Minibinder variants against 8-oxo-dGTP diphosphatase

Target, 8-oxo-dGTP diphosphatase from Pseudomonadota: MKEVAAAIIVEHGKVLIARRRPGQILEGHWEFPGGKLEPNETVQECIVRELHEELGIGVTAGEVLTHSIYEYPGGAIKLIAIYAEVKSGEVKLSVHDALDWVYPLELRETRLAPADIRIAEEVILRHA

Starting binder: RRRRTLREKKLEREIGEILVKIYKILKARYEELAEKLGGKEREELEEKFEKVVAPIQKKMHENIR

Computed backbone of the complex, before any changes:
């Protein structure tokens, strides 16, 4: 089962989400930014690497919030939500076409990728 | 097993995007043909379509995120 790290970045009561750009599977869906763990990579190492690669920002990884297991046609993924704090850099989009800072309750009205829905529910419970 | 290079990740992303394009073309054609059919003929077309696209969908989703 593939493991995927997703960053939960909370600033001023809002959480960062990113929209998948056209041409990708689930294009137009919002997600918590991150990516697949590489071999022998911790979830913390993964989120630091992925946010640098995808958004051009430096982050520090915090604690795991929760995880979600979601079945896609190509197999299940384990989506591991981990807190992160932005430390440096200016955002540069690559695989996303938009970012947004939303209040937790706004996640209920957001077109989220299926695997991210249960993560969003936990974000609402803890930060709304 | 070793970590992927940035070049390898870029190539895998490009392949994934091509597969999405192929799937969209096949799905649009299927919908066009299915619109003109009913009953058993439509069901048979659907089964054939699903068999054709199954490996494409599997590969597309293997690279999700």
């Amino acid at each position: 089962m593939k493991e995927v790290a997703a960053a939960i970045i909370v600033e001023h009561g809002k959480v960062l989400i990113a929209r998948r750009r056209p041409g990708q599977i689930l294009e137009g869906h919002w997600e918590f930014p991150g990516g697949k763990l590489e071999p022998n990579e911790t979830v913390q190492e993964c989120i630091v690497r992925e946010l640098h690669e995808e958004l051009g920002i430096g982050v520090t990884a915090g604690e795991v919030l929760t995880h979600s297991i979601y079945e896609y046609p190509g197999g299940a993924i384990k989506l591991i939500a981990i807190y992160a704090e932005v430390k440096s850099g200016e955002v540069k989009l690559s695989v996303h076409d938009a970012l947004d800072w939303v209040y937790p309750l706004e996640l209920r009205e957001t077109r989220l990728a299926p695997a991210d829905i249960r993560i969003a529910e936990e974000v609402i419970l803890r930060h709304a | 097993r070793r970590r992927r290079t940035l070049r390898e990740k870029k190539l895998e992303r490009e392949i994934g995007e091509i597969l999405v394009k192929i799937y969209k073309i096949l799905k649009a054609r299927y919908e066009e043909l299915a619109e003109k059919l009913g009953g058993k003929e439509r069901e048979e077309l659907e089964e054939k379509f699903e068999k054709v696209v199954a490996p494409i969908q599997k590969k597309m989703h293997e690279n999700i995120r």

All structures and binding outcomes here were predicted on a computer, and none was measured.

1. Gln57Tyr lowered predicted binding relative to the template, meaning the best design so far, here the starting binder. Gln57, in the binder's second helix, had no steady contact with the target, yet with tyrosine there the complex could not be modelled confidently. No lost contact explained the drop, and glutamine stayed.

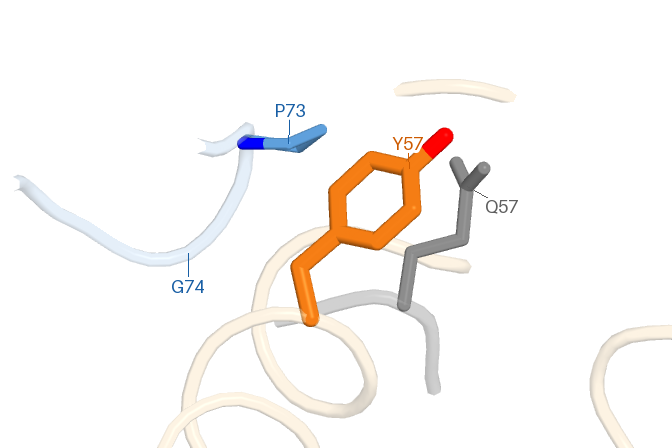
Gln57Tyr near target Pro73 and Gly74, with the old side chain gray, the new one orange and target residues blue. The close-ups each come from a single predicted structure, whose polar contacts are dashed; a bond that most other predictions lack is treated as absent in the text.

2. Ile64Leu made for a likely poorer binder than the template. Ile64, in the binder's C-terminal tail, rested against target Ile25, Leu26 and Tyr72, while the leucine variant had no reliable placement. Both side chains are hydrophobic and equal in size, so this patch probably cared about where the chain branches.

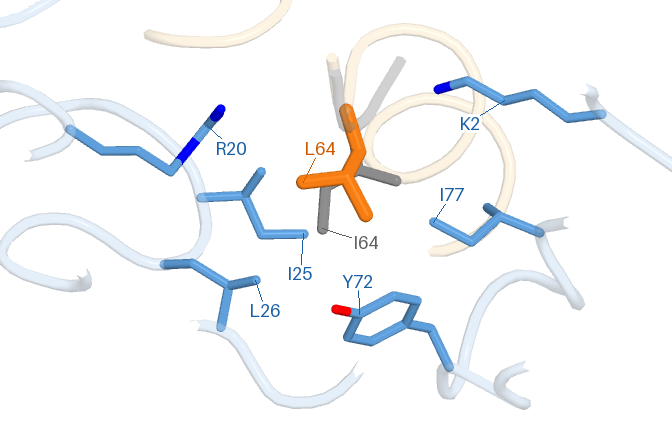
Ile64Leu with target Ile25, Leu26 and Tyr72.

3. The sequence containing Glu62Asp was predicted to bind about as tightly as the template. The backbone hydrogen bond from this second-helix position switched from target Lys2 to Lys36. Nearby, binder His61 traded target Pro73 for Gly74, and the tail lost contact with Leu26 and Phe32. The shorter acid offered no net benefit and was not kept.

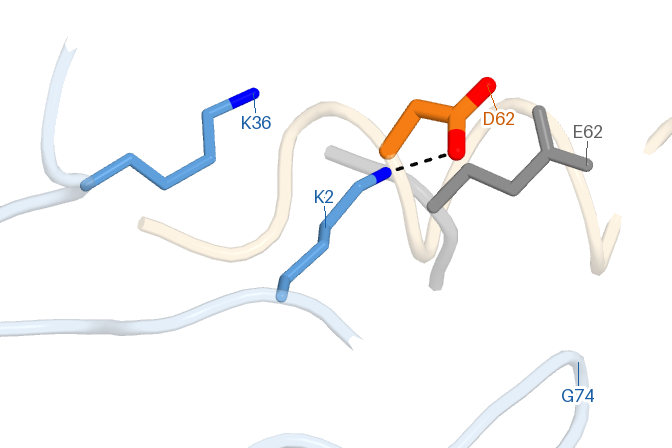
Glu62Asp with target Lys2, Lys36 and Gly74.

4. For Lys9Arg, the binding outlook was positive in the prediction. Lys9, in the binder's first helix, formed salt bridges with target Glu50 and Glu53. Arginine kept Glu53, exchanged Glu50 for Glu38, and lay against target Arg49 despite their like charges. Its broad, flat guanidinium group plausibly suited both bridging acids and resting on another arginine. This became the template.

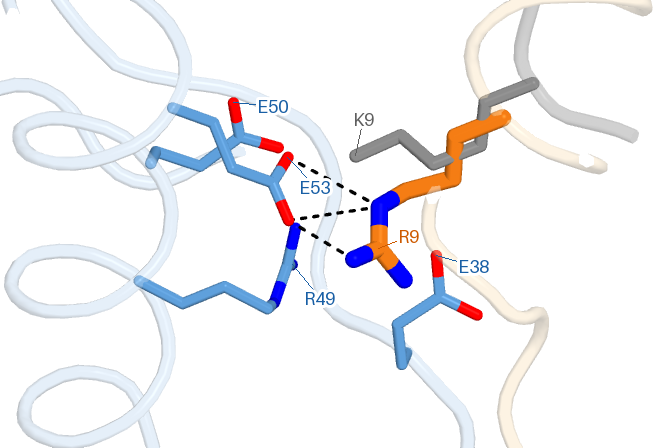
Lys9Arg among target Glu38, Arg49, Glu50 and Glu53.

5. With Arg4His, predicted binding fell sharply. Arg4, in the binder's N-terminal loop, held target Glu38 through a salt bridge, a backbone hydrogen bond and close packing. The histidine variant yielded no trustworthy complex. Being shorter and mostly uncharged, histidine probably could not maintain that grip.

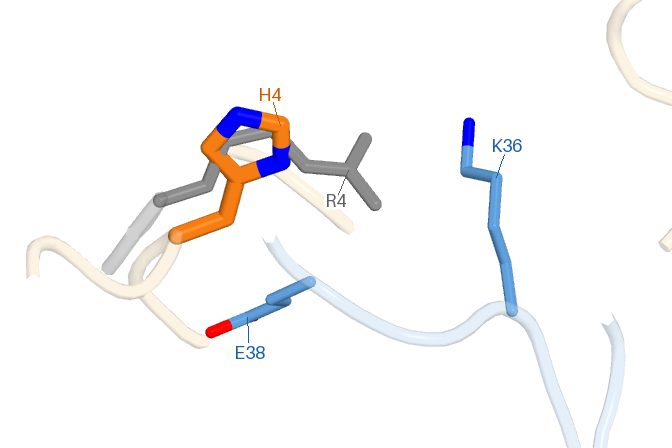
Arg4His beside target Lys36 and Glu38.

6. Arg9Tyr gave what was likely a far poorer binder than the template, and its position on the target became uncertain. Tyrosine offers a flat surface but no positive charge, so it could not replace arginine's salt bridges to target Glu38 and Glu53.

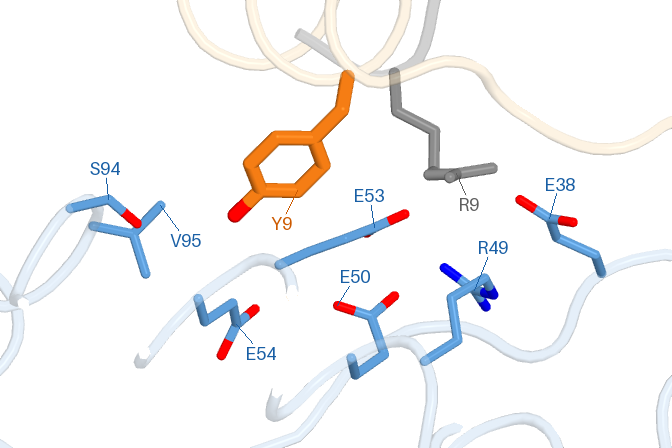
Arg9Tyr with target Glu38, Arg49, Glu53 and their neighbors.

7. The variant carrying Arg1Trp + Arg13Tyr + His61Tyr was expected to bind more loosely. At the binder's N-terminus, tryptophan only grazed target Pro39, which arginine had leaned on. Tyr13, in the first helix, kept the contact with target Val95 and hydrogen bonded to Glu54. Tyr61 lay against target Ile25, Tyr72 and Pro73, giving up histidine's Gly74 contact and backbone hydrogen bond to Lys2. Binder Arg9 also lost its bridge to target Glu38. No single mutation could be blamed.

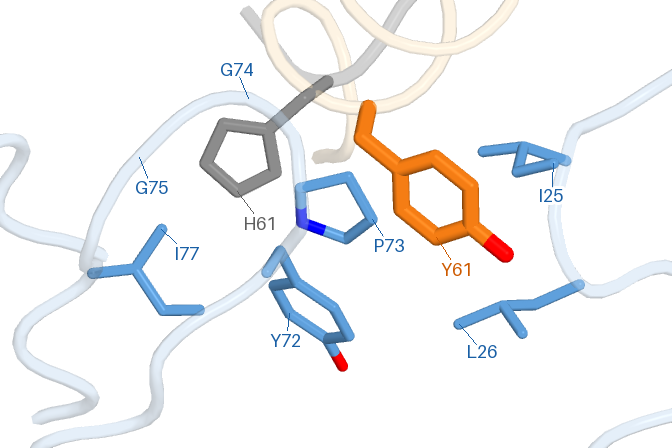
His61Tyr with target Ile25, Tyr72, Pro73 and Gly74.

8. The modelled outlook for Arg4Leu + Arg9Met + Arg65Ser was strongly negative, with no dependable binding geometry. Besides removing the bridges from positions 4 and 9 to target Glu38 and Glu53, this took away the C-terminal arginine that paired with target Glu31 and Asp116. Losing so much positive charge opposite acids was the likely cause, though the individual shares were unknown.

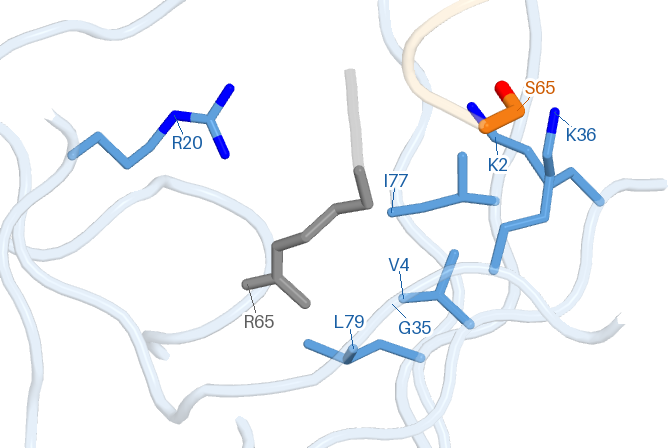
Arg65Ser laid onto the earlier design's pose, near target Val4, Arg20, Gly35 and Leu79.

9. Under Asn63Asp, computed binding went down. Asn63, at the end of the binder's second helix, only brushed target Lys2. Aspartate brushed Lys2, Arg20 and Ile25 without forming a salt bridge, and binder His61 came away from target Tyr72. The added charge found no firm partner and may have unsettled the helix end.

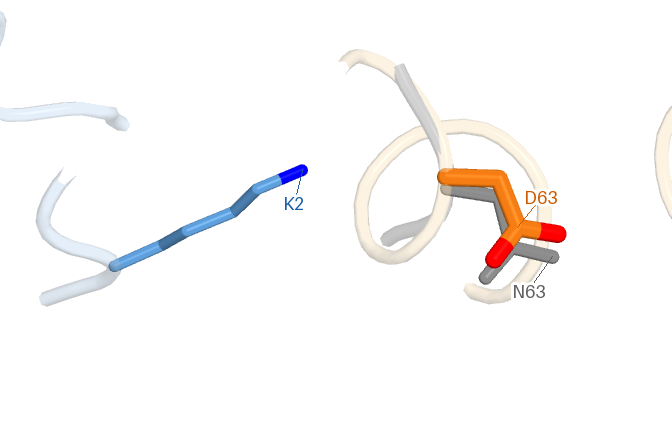
Asn63Asp near target Lys2.

10. Arg1Gln + Glu17Asn + Glu47Lys produced a likely better binder than the template. Gln1 preserved the contact with target Pro39. In the first helix, Asn17 gave up glutamate's salt bridge to target Arg21 and settled against Gly23 and Gln24. Position 47, in the second helix, had no lasting target contact either way. Binder Val20 also gained contact with target Ile25, and binder Arg65 hydrogen bonded to the target's Phe32 backbone. The credit could not be divided, and all three mutations entered the template.

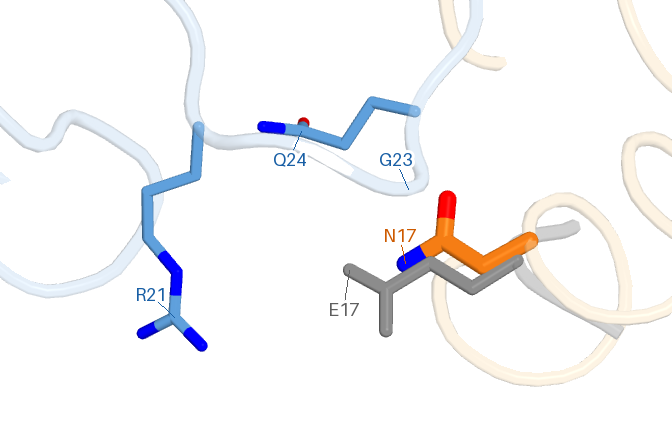
Glu17Asn with target Arg21, Gly23 and Gln24.

11. The sequence with Arg9Asn was modelled as binding much more loosely, and it had no convincing placement. Asparagine can hydrogen bond, but it is short and neutral. Polarity alone apparently could not stand in for a long cation reaching target Glu38 and Glu53.

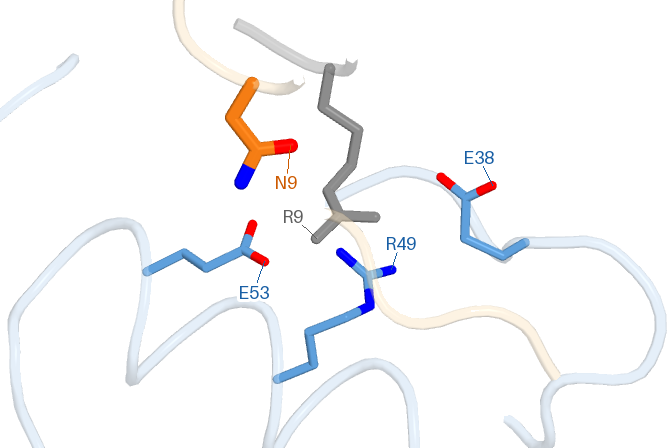
Arg9Asn laid onto the earlier design's pose, with target Glu38, Arg49 and Glu53.

12. For the reversion Arg9Lys, the predicted outlook was negative. Lysine returned to bridging target Glu50 and Glu53, losing the Glu38 bridge and the packing against Arg49. The penalty was milder than with tyrosine or asparagine, suggesting that charge did much of the work and arginine's shape added to it.

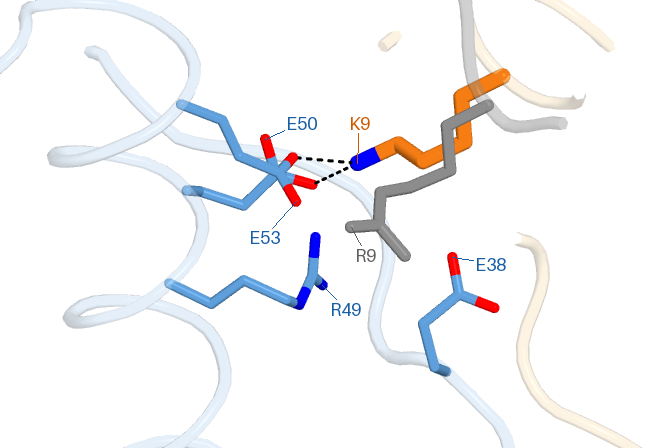
Arg9Lys among target Glu38, Arg49, Glu50 and Glu53.

13. With Arg13Val, predicted binding dropped steeply. In this template, binder Arg13 formed a salt bridge with target Glu54, hydrogen bonded to Gln24 and lay against Val95. Valine kept no steady contact at all, presumably because it was too short to reach and had no polar group to offer.

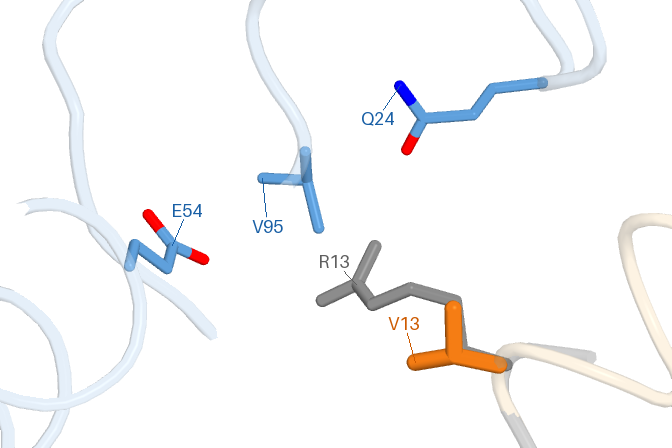
Arg13Val with target Gln24, Glu54 and Val95.

14. Arg3Leu + Asn63His + Ile64Leu likely made a much poorer binder, with no well-defined complex. Binder Arg3 had bridged to target Glu45 and hydrogen bonded to the backbone of Pro39 and Asn40, which a leucine side chain cannot do. Binder Asn63 and Ile64 had both made backbone hydrogen bonds to target Arg20. Ile64Leu had already been unfavorable alone, but each mutation's contribution here was unresolved.

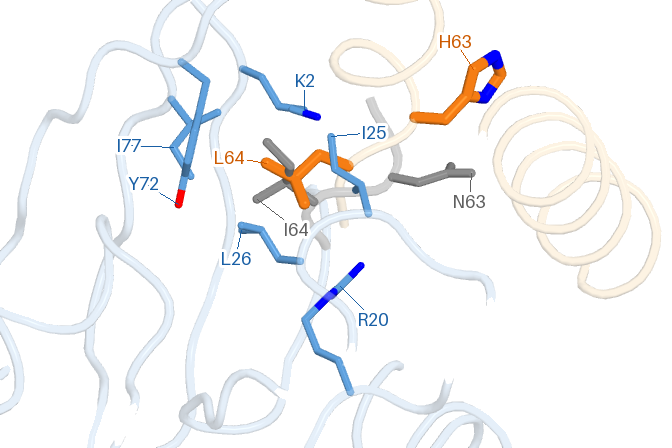
Ile64Leu + Asn63His near target Arg20, Ile25, Leu26 and Tyr72.

15. The Arg9Asp sequence was predicted to bind far more loosely and could not be placed with confidence. It put a negative charge where arginine had paired with target Glu38 and Glu53, probably turning attraction into repulsion. Target Arg49, although close by, did not appear to compensate.

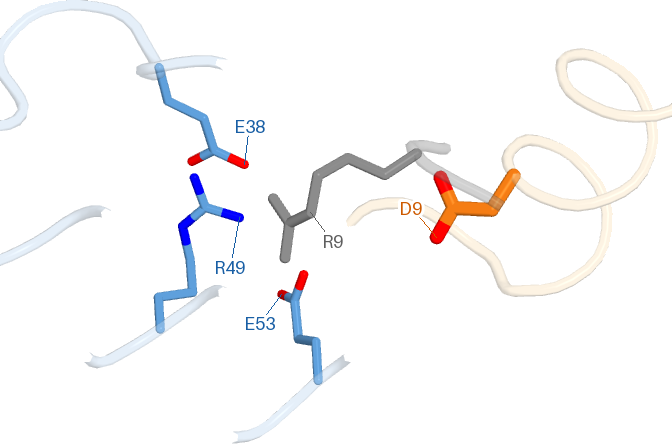
Arg9Asp laid onto the earlier design's pose, with target Glu38, Arg49 and Glu53.

16. For Arg2Lys + Arg4Tyr + Ile64Met, the computed outlook was strongly negative, and the binding mode was unclear. Binder Arg2 had only skimmed target Pro39. However, tyrosine removed the charge that position 4 presented to target Glu38, and flexible methionine replaced the branched isoleucine against target Ile25, Leu26 and Tyr72. Either could have mattered, since both positions had fared poorly in single substitutions.

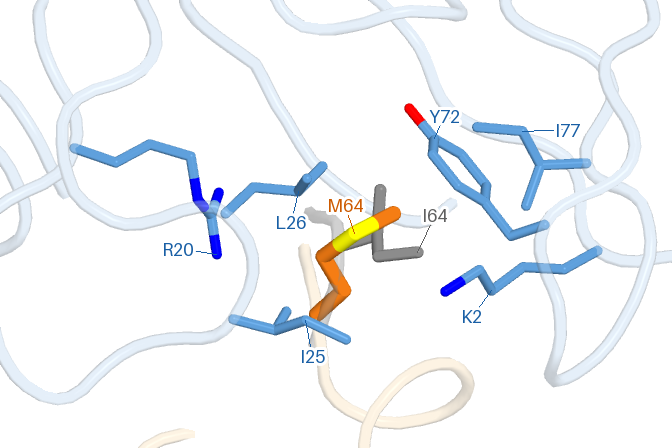
Ile64Met with target Ile25, Leu26 and Tyr72.

17. With His61Leu, predicted binding went up. Histidine, in the binder's second helix, had contacted target Ile25, Tyr72, Pro73 and Gly74 and made a backbone hydrogen bond to Lys2. Leucine kept Tyr72 and shifted onto Gly75 and Ile77. Binder Ile64 now reached target Ile77 too, and binder Gln57 met target Pro73. An aliphatic side chain seemed to fit this hydrophobic strand surface better than a polar ring, outweighing the lost hydrogen bonding. This became the template.

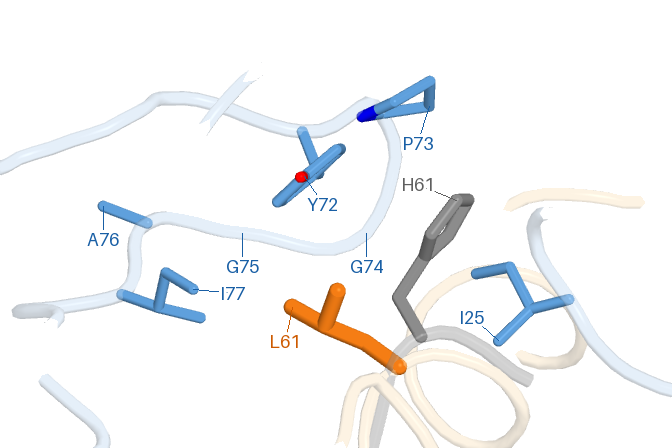
His61Leu with target Tyr72, Gly75, Ile77 and their neighbors.

18. Asn63Gly left a likely far poorer binder than the template. The backbone hydrogen bond to target Arg20 survived, so that bond did not explain the drop. Contacts shifted around it, with binder Glu62 no longer lying against target Lys2 and Ile64 leaving target Ile77, while binder Met60 gained target Ile25. As with aspartate, the mutation may have disturbed how the helix end presented its neighbors.

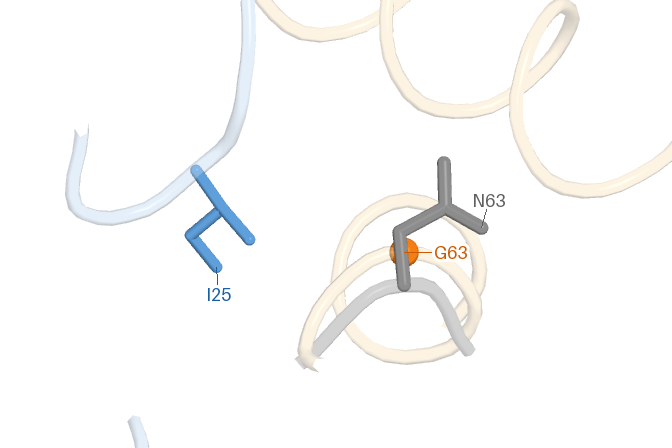
Asn63Gly near target Ile25.

19. The sequence containing Gln57Gly was expected to bind much more loosely. Glutamine had come to rest against target Pro73, and glycine lost that contact. Glycine also tends to destabilize helices, which may have added to the cost. Since tyrosine had fared poorly here too, the position seemed to prefer a medium-sized, helix-friendly side chain.

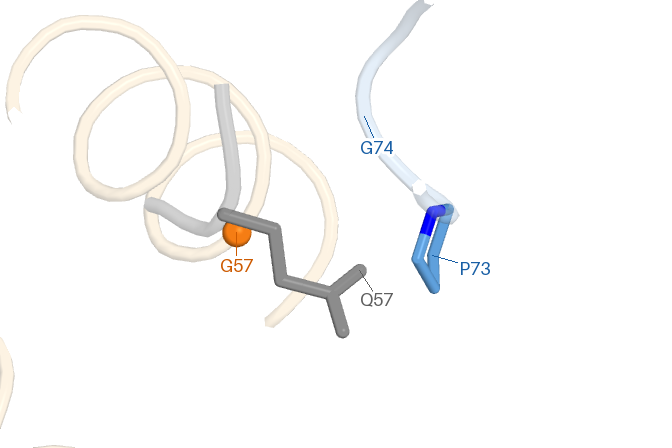
Gln57Gly near target Pro73 and Gly74.

The best design overall was variant 17, carrying Arg1Gln + Lys9Arg + Glu17Asn + Glu47Lys + His61Leu. It was predicted to bind far better than the starting binder, with a confidently modelled interface.

Final binder: QRRRTLRERKLEREIGNILVKIYKILKARYEELAEKLGGKEREELEKKFEKVVAPIQKKMLENIR

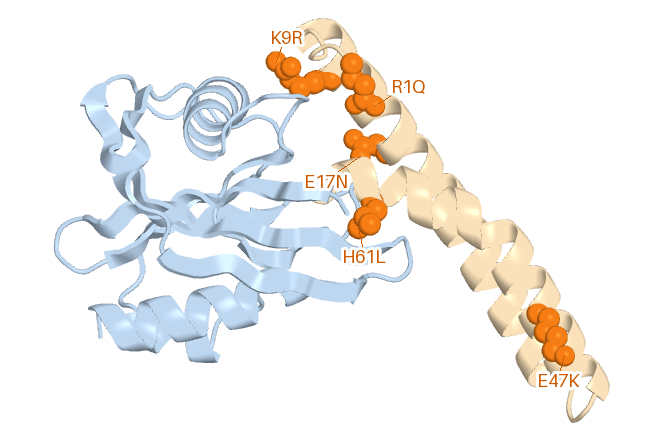
The whole final complex, with the target pale blue, the binder pale orange and the side chains that differ from the start as orange spheres.

For this target, the predictions favored long, positively charged side chains facing its acidic residues. The clearest case was binder position 9, where arginine bridged target Glu38 and Glu53, lysine came second, and neutral or acidic replacements were very costly. Single mutations also supported binder Arg4 against target Glu38 and Arg13 against target Glu54. Binder Arg3, facing target Glu45, and Arg65, facing target Glu31 and Asp116, fitted the pattern but were only changed in combinations.

The other preference was for well-fitted aliphatic side chains on the target's Ile25, Leu26, Tyr72 and Ile77 patch, with leucine at binder position 61 and isoleucine specifically at 64. Around them, the predictions favored keeping binder Gln57 and Asn63, while position 62 tolerated either acid. They argued against stripping the interface arginines, putting tyrosine at 57 or aspartate at 63, and introducing glycine at either of those second-helix positions.